Scientist: What surface does the binder cover, and what are the starting sequences?

Colleague: The binder, a nanobody, covers a patch made mostly of loops on Protein yippee-like from green plants.

The target is: MGRPFYEWLEGRCYACKMCHCNLASATELVSRQFHSKHGRAYLFNTAVNLSSGPREERMMTTGLHVVCDVYCSKCMWPVGWKYELAYEKSQKYKEGKVILERACVVDINTASSSSDDDEMQDQIGQEGAETDSDDY

The starting nanobody is: QVQLQESGGGLVQAGGSLRLSCAASGRSLSNYNMAWFRQTPGKEREFVAAIDSSGDLTLYADSVKGRLTISRGNAKNTVSLQMNVLKPDDTAVYYCAAGSVGDGSSETYWGQGTQVTVSS

Co-folded model of the target and the binder:
Amino acid sequence: MGRPFYEWLEGRCYACKMCHCNLASATELVSRQFHSKHGRAYLFNTAVNLSSGPREERMMTTGLHVVCDVYCSKCMWPVGWKYELAYEKSQKYKEGKVILERACVVDINTASSSSDDDEMQDQIGQEGAETDSDDY
Amino acid sequence: QVQLQESGGGLVQAGGSLRLSCAASGRSLSNYNMAWFRQTPGKEREFVAAIDSSGDLTLYADSVKGRLTISRGNAKNTVSLQMNVLKPDDTAVYYCAAGSVGDGSSETYWGQGTQVTVSS
Repeated sequence: MGRPFYEWLEGRCYACKMCHCNLASATELVSRQFHSKHGRAYLFNTAVNLSSGPREERMMTTGLHVVCDVYCSKCMWPVGWKYELAYEKSQKYKEGKVILERACVVDINTASSSSDDDEMQDQIGQEGAETDSDDY
Repeated sequence: QVQLQESGGGLVQAGGSLRLSCAASGRSLSNYNMAWFRQTPGKEREFVAAIDSSGDLTLYADSVKGRLTISRGNAKNTVSLQMNVLKPDDTAVYYCAAGSVGDGSSETYWGQGTQVTVSS
């Protein structure tokens, strides 16, 4: 019964709020201009330590997509979704990228003594219910 | 080592109710988030509901919100899923899962599943 290894991330990262397992490096952040039903969400090029649910077609603010919900692999808590397909040509930059919901993650600075705040913080509630966004 | 066993599945008509139960053996669930997932053939397991290790926080998939209720009984080392107003789309194998929140432990446990079939 060996213990599973979860990928370690250097520097500033976002971790699961429930169990503090690291999920994404801040250097992979693409956009803070997304929303879920629970508020602000962040788009990342890649994330780690996630398990995926089934592919689903989902009509989002920016059109029809195929996504799968994602969960922390350690504690099983839902944390966002992954874009598998975007039907609109302008939205294809999202394919393969991961949304983490701000309500489900915490900003953990793995460098000691940090008190840095992210000055590019979102405006909560800009898009409440039907979510997605970013207009590339 | 934790072993999880689901029970309570079966055939029910649309609009009906079922209660699923998940019993754990081998270790206390006190340091685990507990969740229910469901799976139809050819798809990945879909999140249904979760309850945190203390029992204070619950989360539901949008498709089941208001109809399903997750609860845990720490004294009996069990997790339950009360399922009301069932729809044919709820037909699936339901799995109980335990995810560790403790430091150092990273094991995730799954039950064998119980079939729920909702007839129209």

Numbering runs sequentially along each chain, without an antibody scheme. All structures and outcomes here are computed predictions for the interface, not measurements.

Scientist: How do the two meet?

Colleague: The nanobody's CDR1 and CDR2 loops gather around target Trp77, while CDR3 hydrogen-bonds to target Ser73 and Lys74. Aromatic framework residues cover target Tyr71, Met76 and Pro78. This design is the current lead.

Scientist: What does the substitution S100V do in CDR3?

Colleague: Predicted affinity falls sharply. Binder Ser100 shares a backbone-to-backbone hydrogen bond with target Lys74, but the valine variant cannot be placed reliably on the target. Valine branches close to the backbone, which may disfavor the loop shape behind that bond.

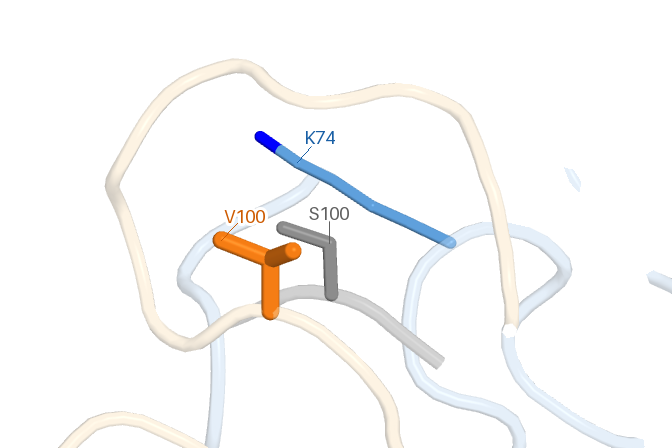
S100V beside target Lys74, with the old side chain gray, the new one orange and the target blue. Each close-up shows one of several predicted models, with close polar atoms joined by dashes; the discussion ignores those that don't recur across predictions.

Scientist: And S100R?

Colleague: It gives a large predicted loss. The binding arrangement becomes uncertain, so the bond's fate is unknown. Arginine's positive charge might be unwelcome beside target Lys74.

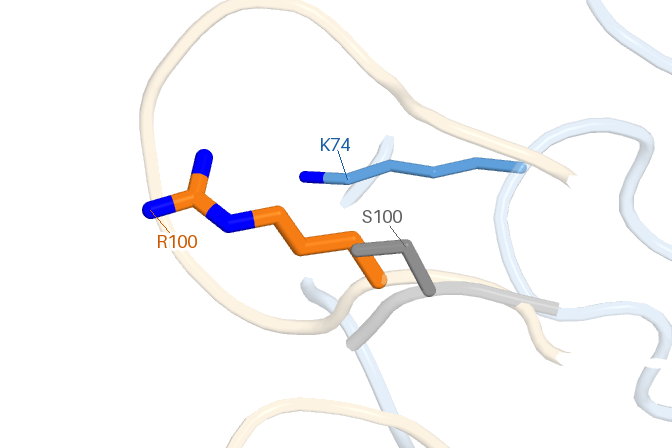
S100R with target Lys74.

Scientist: What about S105V, further along the loop?

Colleague: That variant is predicted to bind much worse. Binder Ser105 only grazes target Lys74, and with valine no dependable complex emerges. So faint a contact does not explain the loss.

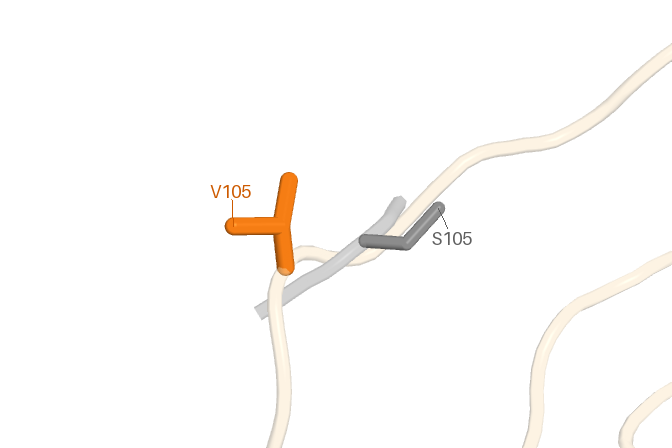
S105V, with no target residue near enough to draw.

Scientist: How does S100M fare?

Colleague: Predicted binding is greatly reduced, and there is no trustworthy model in which to check the bond to target Lys74. Methionine is neutral and unbranched, so neither charge nor branching alone accounts for the losses at this position.

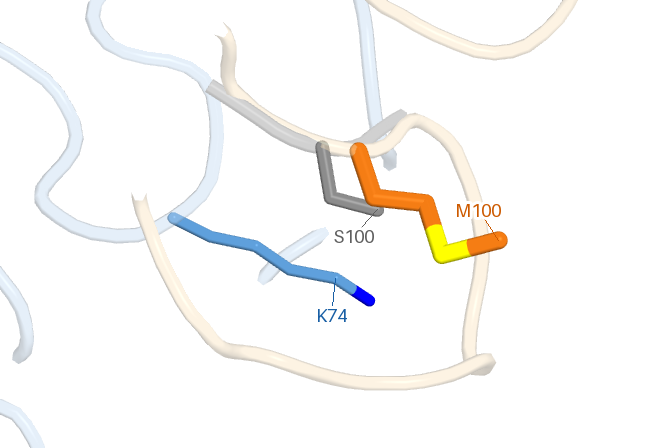
S100M next to target Lys74.

Scientist: What happens with S105R?

Colleague: Predicted affinity falls steeply. Arginine brushes target Lys74 as serine does, but its neighbors change contacts. Binder Ser106 now rests against that lysine and binder Thr108 hydrogen-bonds to its backbone, while binder Ser100 loses its backbone bond. The new contacts seem a poor replacement.

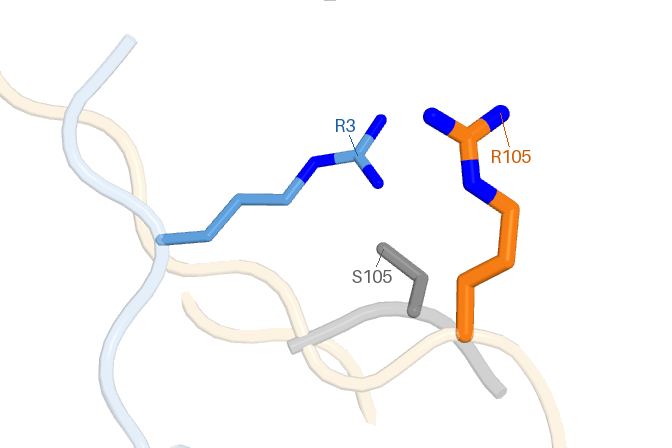
S105R with target Arg3.

Scientist: And T108E, also in CDR3?

Colleague: It is expected to reduce affinity greatly. Binder Thr108 hydrogen-bonds to the backbone of target Ser73 and lies against target Met76. The variant's placement is uncertain, but a longer, charged glutamate plausibly suits neither role.

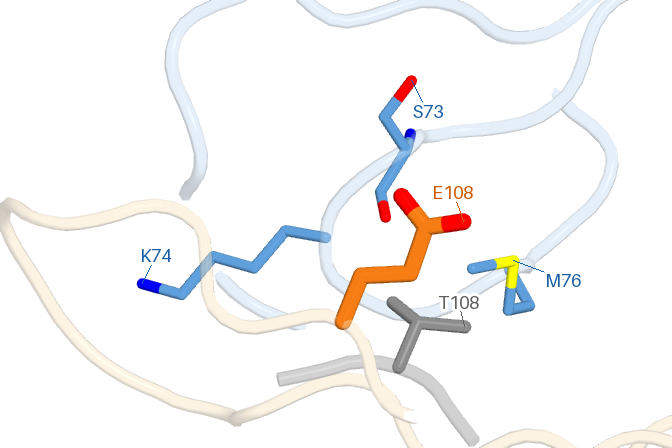
T108E among target Ser73, Lys74 and Met76.

Scientist: What does S106V do?

Colleague: It brings a large predicted loss. The serine lightly touches target Pro4 and Tyr6, whereas valine skims Tyr6 and Lys74. Binder Thr108 gains a hydrogen bond to that lysine's backbone, but binder Ser100 loses its own, and binder Val101 leaves target Cys19. As with S105R, the cost may lie in a shifted loop.

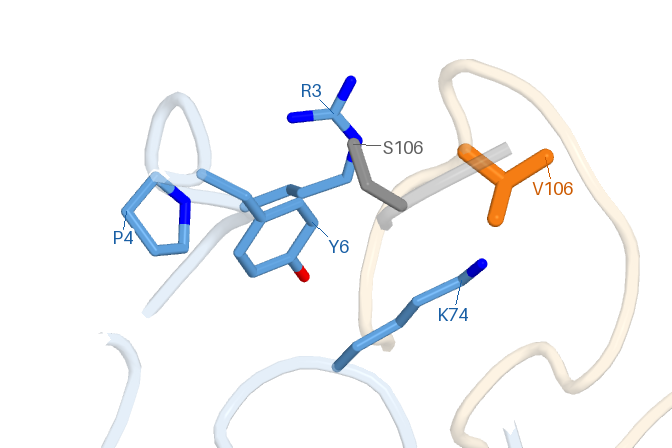
S106V with target Arg3, Pro4, Tyr6 and Lys74.

Scientist: How about S100Y?

Colleague: Predicted affinity rises, and this variant becomes the current lead. Tyrosine keeps the backbone bond that serine makes to target Lys74. Its ring could lie along the lysine's hydrocarbon stem, but no new contact appears at this stage to explain the gain.

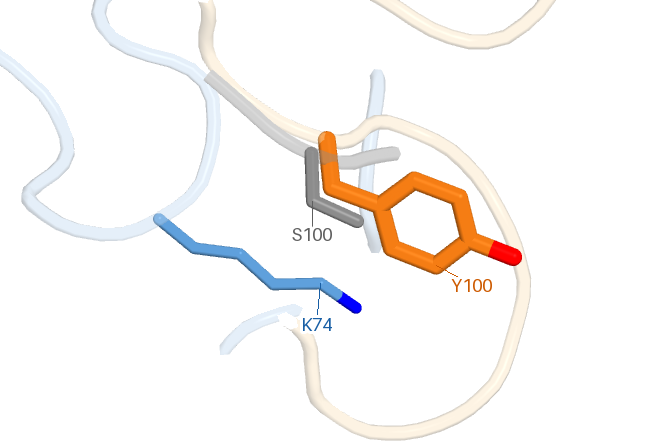
S100Y beside target Lys74.

Scientist: What follows from Y100Q?

Colleague: The variant is predicted to bind far worse, so Tyr100 stays. Glutamine has the same backbone atoms to offer target Lys74, yet yields no reliable complex. The side chain apparently matters even where the hydrogen bond comes from the backbone.

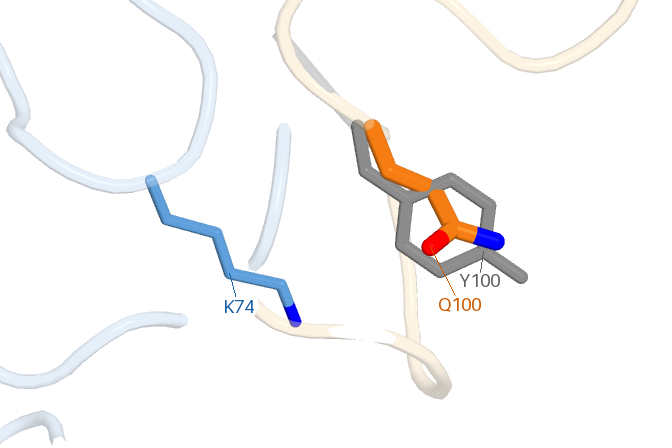
Y100Q with target Lys74.

Scientist: What about D52L in CDR2?

Colleague: Predicted binding is strongly reduced. Binder Asp52 sits against target Trp77, and although leucine might seem a natural partner for that ring, the variant has no clear binding position. Aspartate's polarity may help organize the loop.

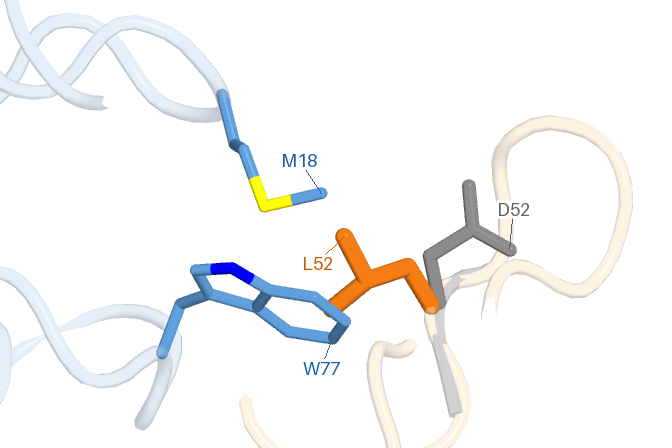
D52L overlaid on the earlier design's pose, with target Met18 and Trp77.

Scientist: And G99F in CDR3?

Colleague: Predicted affinity falls a long way. Binder Gly99 makes glancing contact with target Lys74, Cys75 and Met76, and the phenylalanine variant cannot be positioned with confidence. There may be no room for a ring.

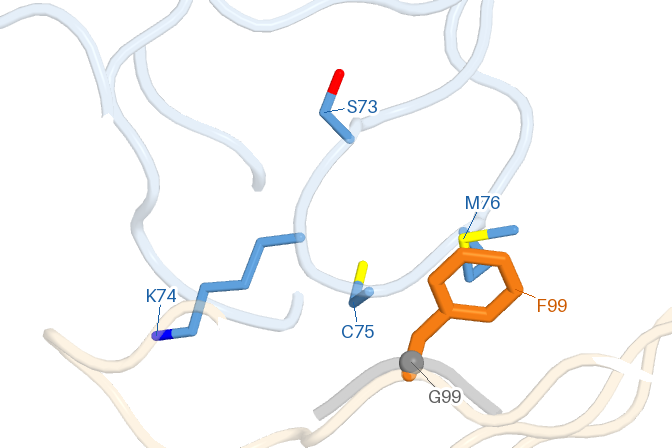
G99F overlaid on the earlier design's pose, with target Ser73, Lys74, Cys75 and Met76.

Scientist: How does G99D compare with the current lead?

Colleague: It too gives a large predicted loss, with no convincing fit against the target stretch that glycine skirts. Aspartate is much smaller than phenylalanine, so perhaps even modest bulk is too much, or the loop needs glycine's backbone freedom.

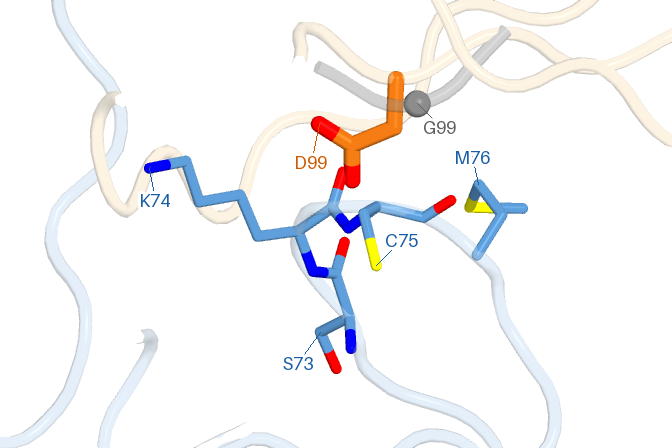
G99D on the earlier design's pose, beside target Ser73, Lys74, Cys75 and Met76.

Scientist: What does G102D do in the same loop?

Colleague: It is expected to reduce affinity markedly. Binder Gly102 hydrogen-bonds through its backbone to target Lys74. Aspartate could in principle pair with the lysine, but no credible complex forms in the prediction. The turn may depend on glycine's flexibility.

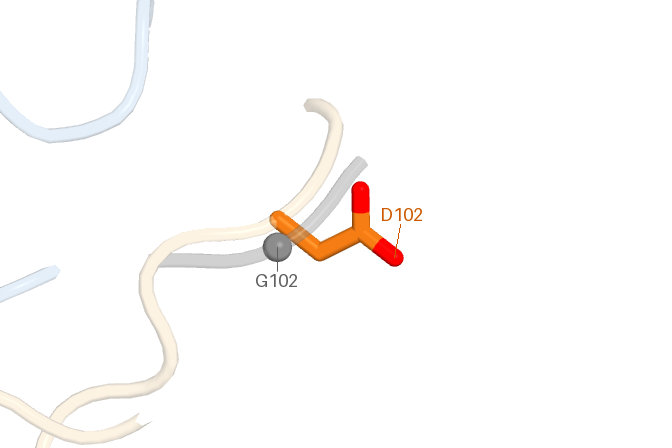
G102D, with no target residue close enough to show.

Scientist: And I51V in CDR2?

Colleague: Predicted binding is improved, making S100Y+I51V the current lead. Both isoleucine and valine only graze target Trp77, so direct contact does not explain it. Removing one carbon might let CDR2 settle differently.

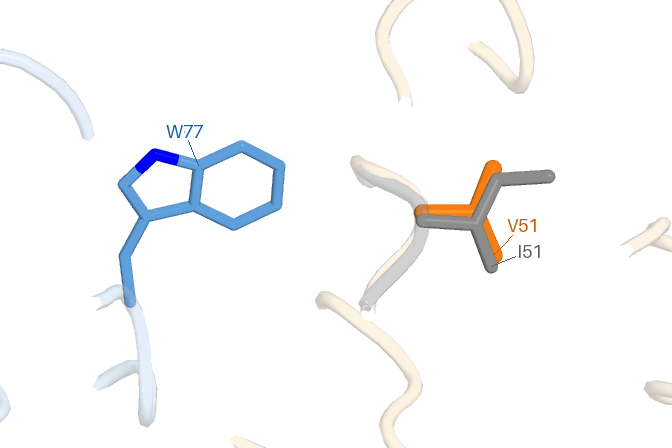
I51V near target Trp77.

Scientist: What about N33M in CDR1?

Colleague: That variant is predicted to bind much worse. In the current lead, binder Asn33 nestles against target Met18 and Trp77 and hydrogen-bonds to the backbone of target Cys75. Methionine's side chain cannot donate such a bond, a possible cause, though the variant's own contacts are uncertain.

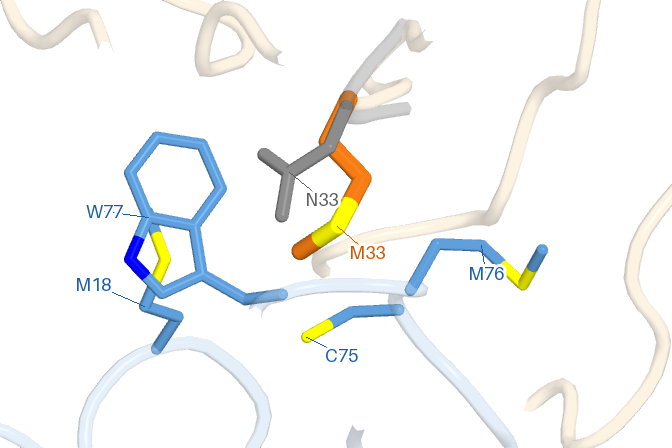
N33M overlaid on the earlier design's pose, with target Met18, Cys75, Met76 and Trp77.

Scientist: How does A50L fare in CDR2?

Colleague: Predicted binding is essentially unchanged, and the substitution is not kept. Alanine contacts target Trp77, while leucine also reaches target Met76, as binder Ala97 now does. However, binder Asn33 loses target Trp77, and binder Asp52 loses target Met18 and Trp77. The changes appear to cancel.

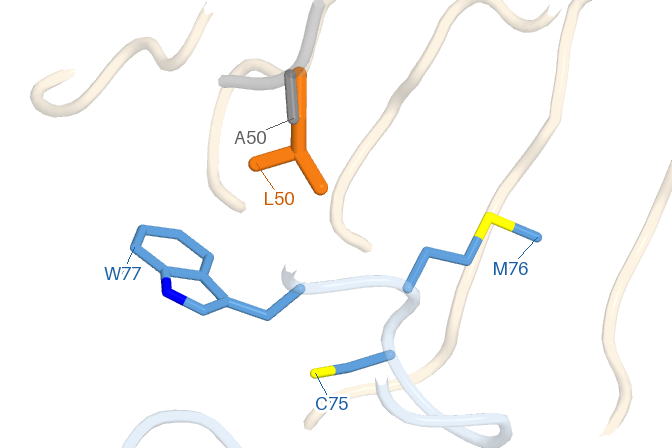
A50L with target Cys75, Met76 and Trp77.

Scientist: And G99S in CDR3?

Colleague: Predicted affinity falls sharply. Glycine's light contact with target Lys74, Cys75 and Met76 gives way to an uncertain placement. That even serine does this suggests the position needs glycine's flexibility or its lack of a side chain.

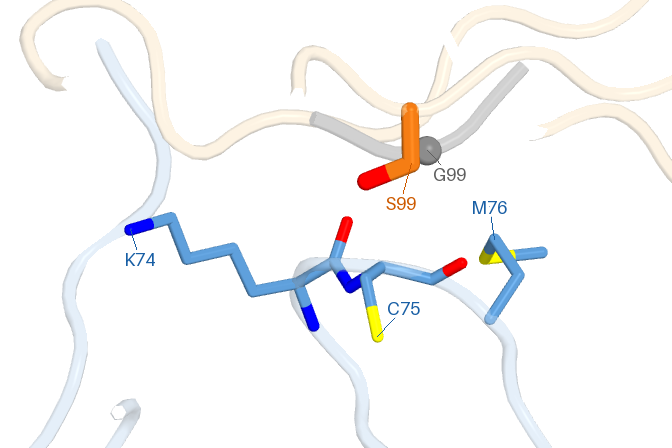
G99S on the earlier design's pose, with target Lys74, Cys75 and Met76.

Scientist: Which design comes out best overall?

Colleague: I51V+S100Y, which is predicted to bind far better than the starting nanobody and has a confidently modelled interface.

Its sequence is: QVQLQESGGGLVQAGGSLRLSCAASGRSLSNYNMAWFRQTPGKEREFVAAVDSSGDLTLYADSVKGRLTISRGNAKNTVSLQMNVLKPDDTAVYYCAAGYVGDGSSETYWGQGTQVTVSS

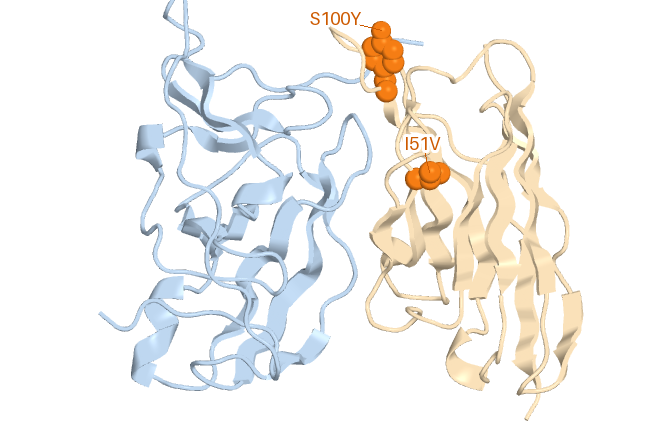
The whole complex, with the target pale blue, the binder pale orange and the I51V+S100Y side chains as orange spheres.

Scientist: So what does this target want from a binder?

Colleague: The predictions favor close packing around its exposed aromatic and nonpolar side chains. Binder Asn33, Ala50, Asp52, Leu57 and Leu59 surround target Trp77, and the aromatic binder residues Phe37, Phe47 and Trp110 cover target Tyr71, Met76 and Pro78. Binder Glu44 and Glu46 meet target Pro54, and binder Asp62 forms a salt bridge with target Lys37, though no variant tests these framework contacts.

They also favor a CDR3 that holds target Lys74 through backbone hydrogen bonds, made in the best design by binder Tyr100, Gly102 and Gly104. There the tyrosine also lies against the lysine, while binder Val101, Ser105 and Thr108 contact target Cys19, Tyr6 and Met76, respectively.

Among the binder residues tried, the predictions prefer tyrosine at 100, valine at 51, glycine at 99 and 102, and small hydroxyl-bearing side chains at 105, 106 and 108. Leucine at 50 is tolerated without predicted benefit. They argue against swapping polar Asn33 or Asp52 for hydrophobic residues simply because a tryptophan is near, and against loop changes that sacrifice the backbone bond between binder position 100 and target Lys74.